Our target was the PA domain of probable leucine aminopeptidase 2 from Aspergillus oryzae: PSVEVTADVAVVKNLGCSEADYPSDVEGKVALIKRGECPFGDKSVLAAKAKAAASIVYNNVAGSMAGTLGAAQSDKGPYSAIVGISLEDGQKLIK

The starting binder was an antibody Fv: VH: QVQLVQSGAEVKKPGASVKVSCKASGYDFLYMDMNWVRQAPGQGLEWMGWIFALADSTNYAQKVQGRVTMTADTSTSTAYMDLRSLRSDDTAVYYCARLTHDTERGSDAVWGQGTTVTVSS VL: DIVMTQTPLSLSVTPGQPASISCKSSQSLVDSLGYNLLYWYLQKPGQPPQLLIYKGSNRASGVPDRFSGSGSGTDFTLKISRVEAEDVGIYYCMQTSAEPYTFGQGTKVEIK

Folding the sequences together gives this model.
């Protein structure tokens, strides 16, 4: 689905599967995370630990993503809100 | 598919600079950091730093801080490592590497073929 | 800096026999999600390093199942169940838990 976002966005490095991938200035911003390697739940937990206001996961291939927070929940910490968007829409959010 | 192709060998004198290139293909160059690792003759591997092209951000190992600049040309998917004020102990093979493994896309970590830099008086 | 210590530094192995390489880190490599940020590489003569094992125990694509990684925290092991001639080279462990990323000293494996 398309996403209309005008809020502050912080781009997460690599696939967002390591704590070090999250920039220090992500606090209070929307974390923009590329799909891949780890479950969306892991990305949500890491973004929450980095104090992102929300997370957007963009697809790593062309086309729509049917992604939402995964079925299995992690008990590793609080979750941030997370939605998935297409590769094309993710690229539009990156400046 | 995924390839990192580096520039050719260099011979330099102490005090000079060297700029090694690394052309990436077959993956999302802009969104993944590119790492540089060197290996002195007969020695182990030493990480030098990374560049994240999308955010134009870098992080350098302390040992080379102040002498290294890592840059990227996103239009050609090429990363560069510029090492200045060369010393004889900078003699090494320099590798670029994408260290992130992406199991969803079946993409392993990949290393360039290496660029030999020889610093001799 | 995280110090990575490999033992032994050299192995001479009869073809078809097992080999085992230890890698110890100066601090835990477990991340906040419980993953071990430890990788094993093989550098064959004249070639760049190639990934064998990622995140402690996962074989990279195309790596034969005679290679296995185990361990957690600070103590890790790479095992080759039956060493073949193509396995000759230098094996390195690498951590990405903290920058600077660091490697073990390497373990040279050769056939006798």
């Amino acid at each position: 689905p398309s996403v209309e976002v005008t809020a502050d966005v912080a781009v997460v490095k690599n696939l967002g599967c390591s704590e070090a991938d999250y920039p220090s200035d992500v606090e209070g911003k929307v974390a923009l995370i590329k799909r891949g390697e780890c479950p969306f739940g892991d990305k949500s937990v890491l973004a929450a630990k980095a104090k992102a206001a929300a997370s957007i996961v963009y697809n790593n291939v062309a086309g729509s993503m049917a992604g939402t927070l995964g079925a299995a929940q992690s008990d590793k910490g609080p979750y941030s809100a997370i939605v998935g968007i297409s590769l094309e829409d993710g690229q539009k959010l990156i400046k | 598919q995924v390839q990192l192709v580096q520039s050719g060998a260099e011979v330099k004198k102490p005090g000079a600079s060297v700029k090694v290139s690394c052309k990436a293909s077959g993956y999302d160059f802009l969104y993944m950091d590119m790492n540089w690792v060197r290996q002195a003759p007969g020695q182990g591997l030493e990480w030098m730093g990374w560049i994240f092209a999308l955010a134009d951000s870098t992080n350098y190992a302390q040992k080379v801080q102040g002498r290294v600049t890592m840059t990227a040309d996103t239009s050609t998917s090429t990363a560069y490592m510029d090492l200045r004020s060369l010393r004889s102990d900078d003699t090494a093979v320099y590798y670029c590497a994408r260290l992130t493994h992406d199991t969803e896309r079946g993409s392993d970590a990949v290393w360039g073929q290496g660029t030999t830099v020889t610093v001799s008086s | 800096d995280i110090v990575m210590t490999q033992t032994p530094l050299s192995l001479s192995v009869t073809p078809g026999q097992p080999a085992s390489i230890s890698c110890k880190s100066s601090q835990s490599l477990v991340d906040s999600l419980g993953y071990n940020l430890l990788y094993w590489y093989l550098q064959k003569p004249g070639q760049p390093p190639q990934l064998l094992i990622y995140k402690g125990s996962n074989r990279a694509s195309g790596v034969p199942d005679r290679f296995s990684g185990s361990g957690s925290g600070t103590d890790f092991t790479l095992k080759i169940s039956r060493v073949e001639a193509e396995d000759v080279g230098i094996y390195y462990c690498m951590q990405t838990s903290a920058e600077p990323y660091t490697f073990g000293q390497g373990t040279k494996v050769e056939i006798k």

Residues are numbered sequentially along each chain, without an antibody numbering scheme. Every structure and binding effect here was predicted by a model, and experiments might show something different.

The heavy chain began over the target's Val11 to Leu15 stretch and nearby Lys34, Tyr58 and Ile94, with CDR-H3 reaching the loop that holds Gly36 and Glu37. The light chain's CDR-L1 lay against a target helix bearing Asp42, Val45, Leu46 and Lys49. Each design was compared with the best one so far, which we will call the template.

The first design made the heavy-chain changes Y31D and M32Y, and computed binding went up. Heavy-chain Tyr31 had rested against the target's Lys34, Tyr58 and Ile94. Aspartate gave up the latter two contacts but formed a salt bridge with Lys34, while keeping the backbone hydrogen bond to target Asn14. Next door, tyrosine touched target Asn14 and Leu15, as methionine had. Pairing an acid with the lysine is a plausible source of the gain, although the changes were made together. This design became the template.

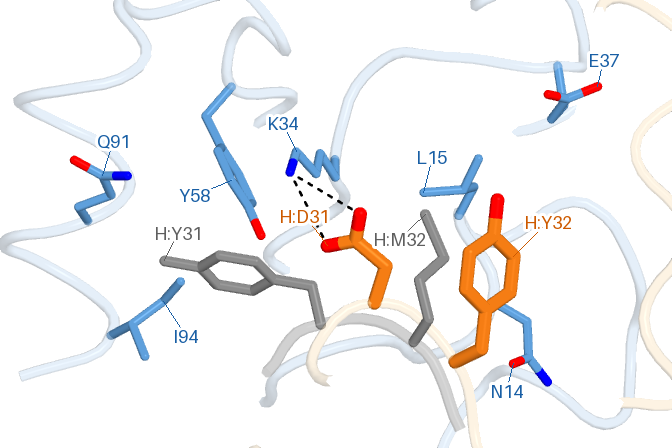
Heavy-chain Y31D and M32Y are shown near target Asn14, Leu15 and Lys34, with old side chains in gray, new ones in orange and target residues in blue. Only one of the repeated predictions is pictured each time, with dashes for its possible hydrogen bonds; a bond that most other predictions lack is treated as absent in the text.

Heavy-chain D102L with light-chain L37Y left computed binding about the same. Heavy-chain Asp102 had sat near another acid, target Glu37, and leucine removed that pairing while making only glancing contact. Light-chain Leu37 had no lasting contact, whereas the longer tyrosine reached target Ser18 and hydrogen bonded to the backbone of Glu19. Light-chain Asp31 also came close to that glutamate, so repulsion may have offset the new bond. The template stayed.

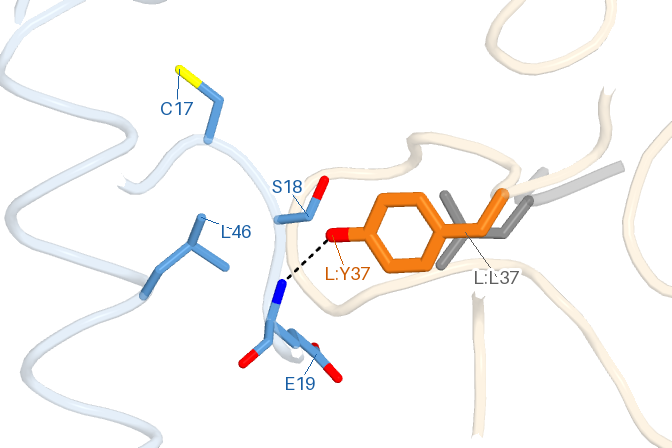
Light-chain L37Y is shown with target Cys17, Ser18, Glu19 and Leu46.

The next design combined heavy-chain A55V with light-chain L37Y and E99D, and computed binding hardly moved. The valine gained a contact with target Val11, but heavy-chain Leu54 lost its own, so one hydrophobic contact replaced another. The tyrosine again bonded to the backbone of target Glu19, with light-chain Asp31 again near that acid. Light-chain position 99 had no steady contact before or after. None of these changes was kept.

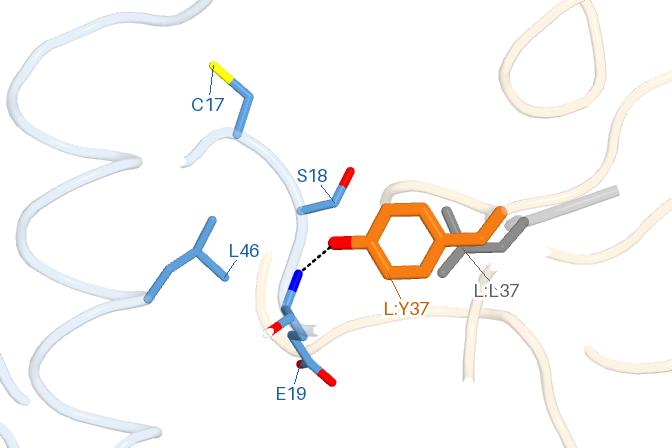
Light-chain L37Y appears in this design beside target Ser18 and Glu19.

With heavy-chain D33N and T100N, computed binding went down. Heavy-chain Asp33 had formed a salt bridge with target Lys13 and hydrogen bonds with Asn14. Asparagine, similar in shape but neutral, preserved the hydrogen bonds and lost the salt bridge. At heavy-chain position 100, asparagine still touched target Asn14 but lacked threonine's hydrogen bond to it. Either loss could explain the decline, and the template was retained.

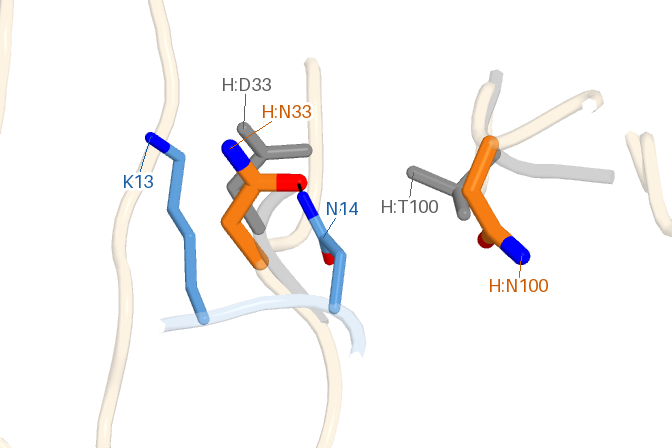
Heavy-chain D33N and T100N are drawn with target Lys13 and Asn14.

Pairing heavy-chain Y32M with light-chain S32I kept computed binding roughly level. The restored methionine met target Asn14 and Leu15 just as tyrosine had. Light-chain Ser32 had hydrogen bonded to target Glu19 and touched Lys49. Isoleucine bonded to Glu19 through its backbone and spread its nonpolar side chain across Glu19, Val45 and Lys49. Both changes may have been nearly neutral, or they may have cancelled. Neither was carried forward.

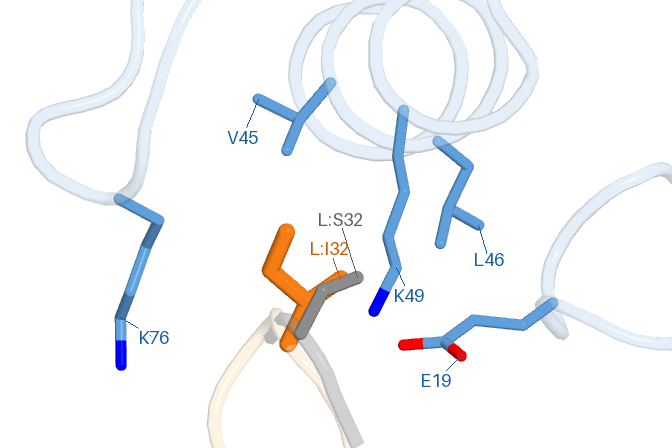
Light-chain S32I is shown among target Glu19, Val45, Leu46 and Lys49.

Heavy-chain D102L was then tried alone, and computed binding was essentially unchanged. Leucine removed the negative charge beside target Glu37 and settled against that residue and Asn14. However, heavy-chain Thr100 lost its hold on target Asn14, including the hydrogen bond. Simply removing the acid was apparently not enough, and the template stood.

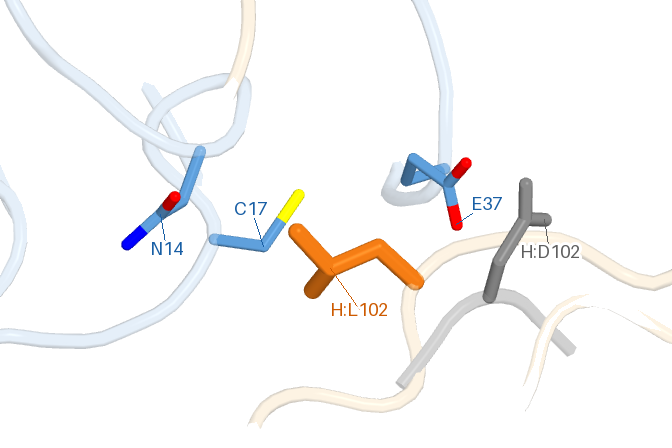
Heavy-chain D102L is drawn with target Asn14, Cys17 and Glu37.

Heavy-chain Y32N, F52K and E104Y together sent computed binding sharply down. In the template, heavy-chain Tyr32 had covered target Asn14 and Leu15, heavy-chain Phe52 had lain across Val11, Val12 and Lys13, and heavy-chain Glu104 had just grazed Glu37. The variant could not be placed reliably on the target, so its contacts are unknown. Putting a positive charge beside two valines and a lysine seems unfavorable, but any of the changes could have contributed. All were dropped.

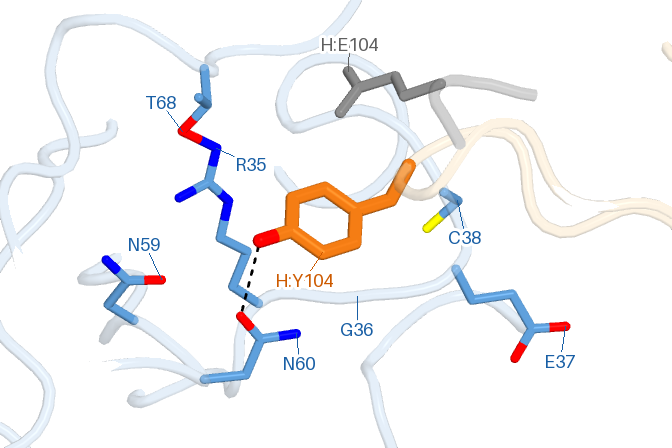
Heavy-chain E104Y is shown near target Arg35, Gly36 and Glu37, with the old binder laid onto the new pose.

After light-chain S32T and L37Y, computed binding stayed about where it was. Threonine behaved much like serine, touching target Lys49 and bonding to Glu19, now through its backbone. The tyrosine repeated its contacts with target Ser18 and Glu19, and light-chain Asp31 once more approached Glu19. In three combinations, then, this tyrosine had added contacts with no clear predicted benefit. The template did not change.

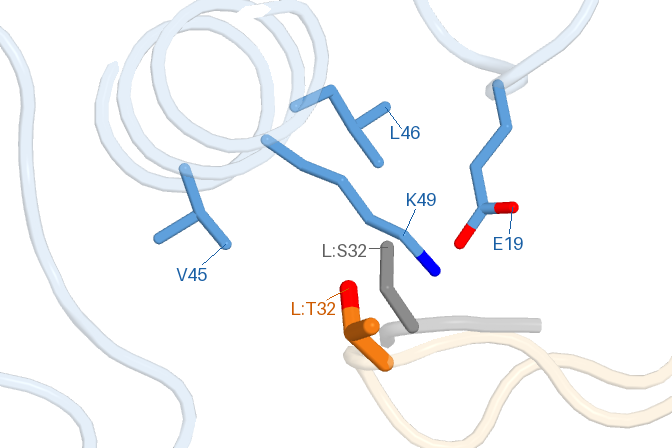
Light-chain S32T appears with target Glu19, Val45, Leu46 and Lys49.

A design with heavy-chain D33T and D102I brought computed binding down. Threonine kept the backbone hydrogen bond to target Asn14, but lost both aspartate's side-chain bond to it and the salt bridge with Lys13. Isoleucine removed the charge near target Glu37 and only brushed that residue. Both designs that replaced heavy-chain Asp33 had now fared worse, which suggests that its charge mattered, though neither changed it alone. This design was set aside.

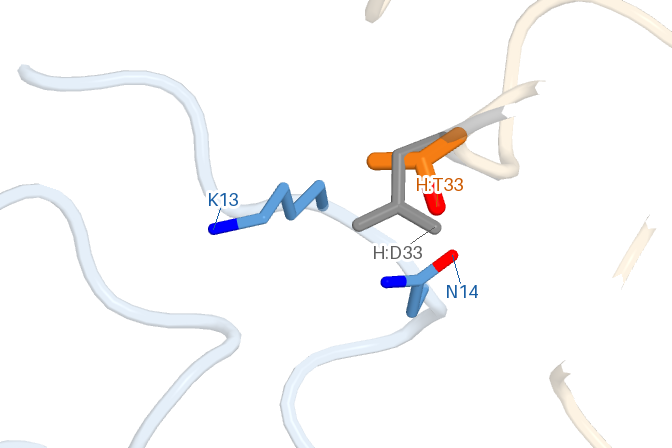
Heavy-chain D33T is shown beside target Lys13 and Asn14.

With heavy-chain D102H on its own, computed binding went up slightly. Histidine relieved the like-charge pairing with target Glu37 and lay against both Glu37 and Cys17. Heavy-chain Tyr32 gained a hydrogen bond to that glutamate, while heavy-chain Thr103 lost one. Since leucine had also removed the charge without helping, the polar ring probably suited this spot better than an aliphatic side chain. This became the template.

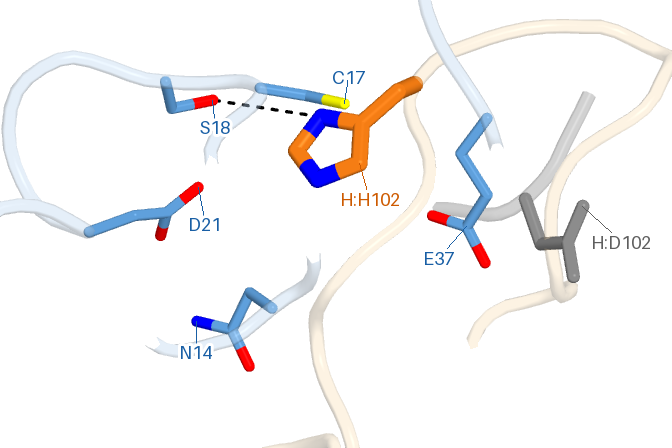
Heavy-chain D102H is shown near target Asn14, Cys17 and Glu37, with the old binder laid onto the new pose.

Heavy-chain T100N came next with light-chain D31T, and computed binding went down. Heavy-chain Thr100 had touched and hydrogen bonded to target Asn14. Asparagine made no steady contact, although heavy-chain His101 picked up a bond to Asn14. The light-chain threonine rested against target Glu19, which aspartate had only skimmed. Both designs containing T100N lost the threonine's hydrogen bond and fared worse, hinting that threonine fitted better, but each carried a second change. The template was kept.

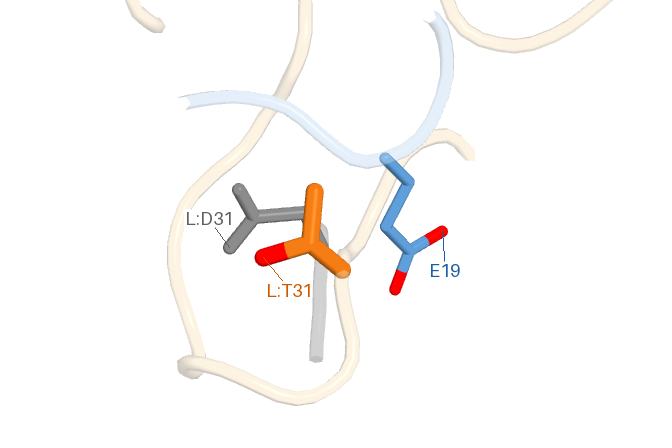
Light-chain D31T is drawn with target Glu19.

Combining heavy-chain S107G with light-chain S32I and Y35N nudged computed binding up. Glycine gave up the serine's hydrogen bonds to target Glu37, while heavy-chain Thr103 formed bonds to it. Light-chain Ile32 lost serine's side-chain bond to target Glu19, kept the backbone bond, and lay across Glu19, Val45 and Lys49. Light-chain Tyr35 had made faint contact with target Asp42 and Lys76, and asparagine made none that lasted. The broader nonpolar contact may have helped, but the earlier design with S32I had shown no gain, so the contacts do not settle the cause. All three changes entered the template.

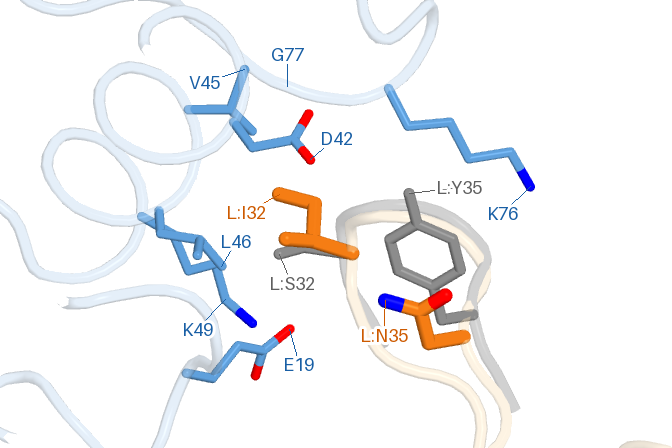
Light-chain S32I and Y35N are shown with target Glu19, Asp42, Val45, Lys49 and Lys76.

When heavy-chain Y32P, A55L and E104K were introduced, computed binding went far down. Heavy-chain Tyr32 had touched target Asn14, and heavy-chain Ala55 had scarcely reached Val11. Heavy-chain Glu104 had lain along target Gly36 and Glu37, hydrogen bonding to the latter despite their shared charge. No dependable binding arrangement emerged for the variant. Proline may have distorted CDR-H1 between its salt-bridging neighbors, though crowding by leucine or loss of the glutamate's bonds could also be responsible. The changes were discarded.

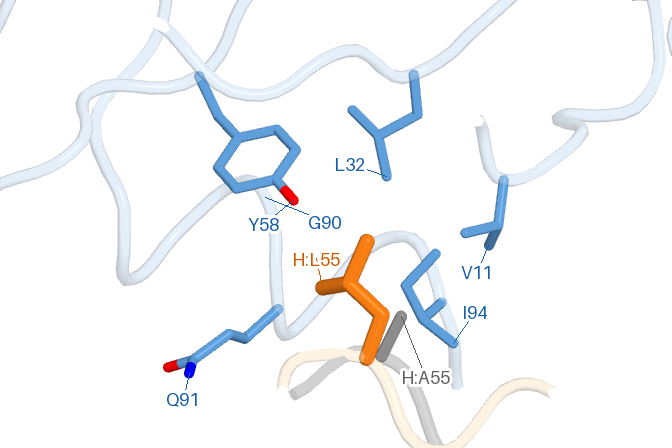
Heavy-chain A55L is shown near target Val11, Tyr58 and Ile94, with the old binder laid onto the new pose.

Heavy-chain D31Q and F52L, joined by light-chain I32D, took computed binding steeply down. The predicted placement was too uncertain to read, so we can reason only from the old contacts. Glutamine lacks the charge that paired heavy-chain Asp31 with target Lys34. Leucine offers less surface than heavy-chain Phe52 had spread over target Val11 to Lys13. The light-chain aspartate put an acid where isoleucine had met target Glu19 and Val45. Each could have been costly, and the template remained.

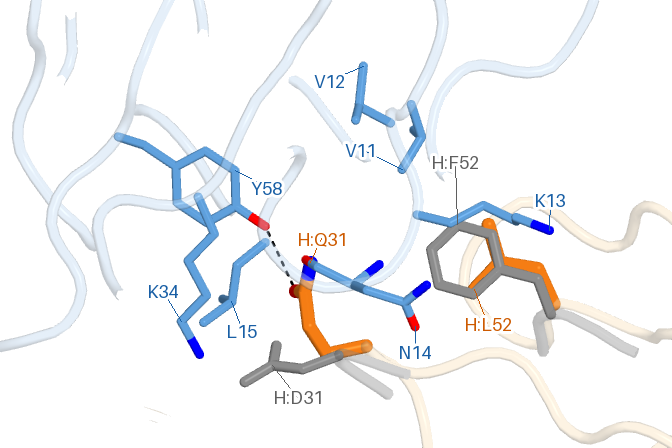
Heavy-chain D31Q and F52L are drawn with target Val11 to Leu15, Lys34 and Tyr58.

The best design overall therefore carried heavy-chain Y31D, M32Y, D102H and S107G, with light-chain S32I and Y35N. Its computed binding was far above that of the start, and its interface was predicted with moderate confidence.

Its sequence was: VH: QVQLVQSGAEVKKPGASVKVSCKASGYDFLDYDMNWVRQAPGQGLEWMGWIFALADSTNYAQKVQGRVTMTADTSTSTAYMDLRSLRSDDTAVYYCARLTHHTERGGDAVWGQGTTVTVSS VL: DIVMTQTPLSLSVTPGQPASISCKSSQSLVDILGNNLLYWYLQKPGQPPQLLIYKGSNRASGVPDRFSGSGSGTDFTLKISRVEAEDVGIYYCMQTSAEPYTFGQGTKVEIK

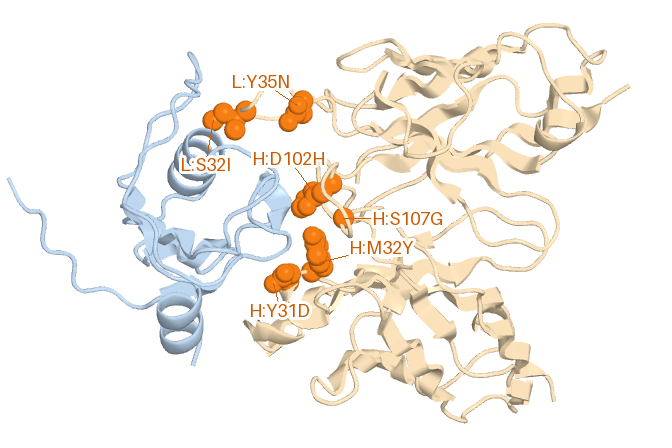
The final complex is shown with the target in pale blue, the binder in pale orange and the side chains that differ from the start as orange spheres.

So what did this target want from a binder? The predictions favored acids facing its lysines, with heavy-chain Asp28 and Asp31 at target Lys34 and heavy-chain Asp33 at Lys13. They favored hydrogen bonds around target Asn14, supplied by heavy-chain Asp33, Thr100 and the backbone of Asp31. Large hydrophobic side chains, heavy-chain Trp50, Phe52 and Leu54, covered target Val11 to Lys13 and Ile94. Near target Glu37, histidine was slightly preferred to aspartate at heavy-chain position 102, with heavy-chain Thr103 and Glu104 providing hydrogen bonds. Nonpolar light-chain Ile32 and Leu33 covered the helix around target Val45. Of these choices, only the histidine was tested as a single change.

The predictions argued against neutralizing heavy-chain Asp33 or placing asparagine at heavy-chain position 100. The largest losses came from combinations that replaced heavy-chain Phe52 or Glu104 while also altering CDR-H1. Extra contacts, such as those of light-chain Tyr37 or heavy-chain Val55, brought no clear predicted gain in designs where a like-charge pairing appeared or a neighboring contact was lost.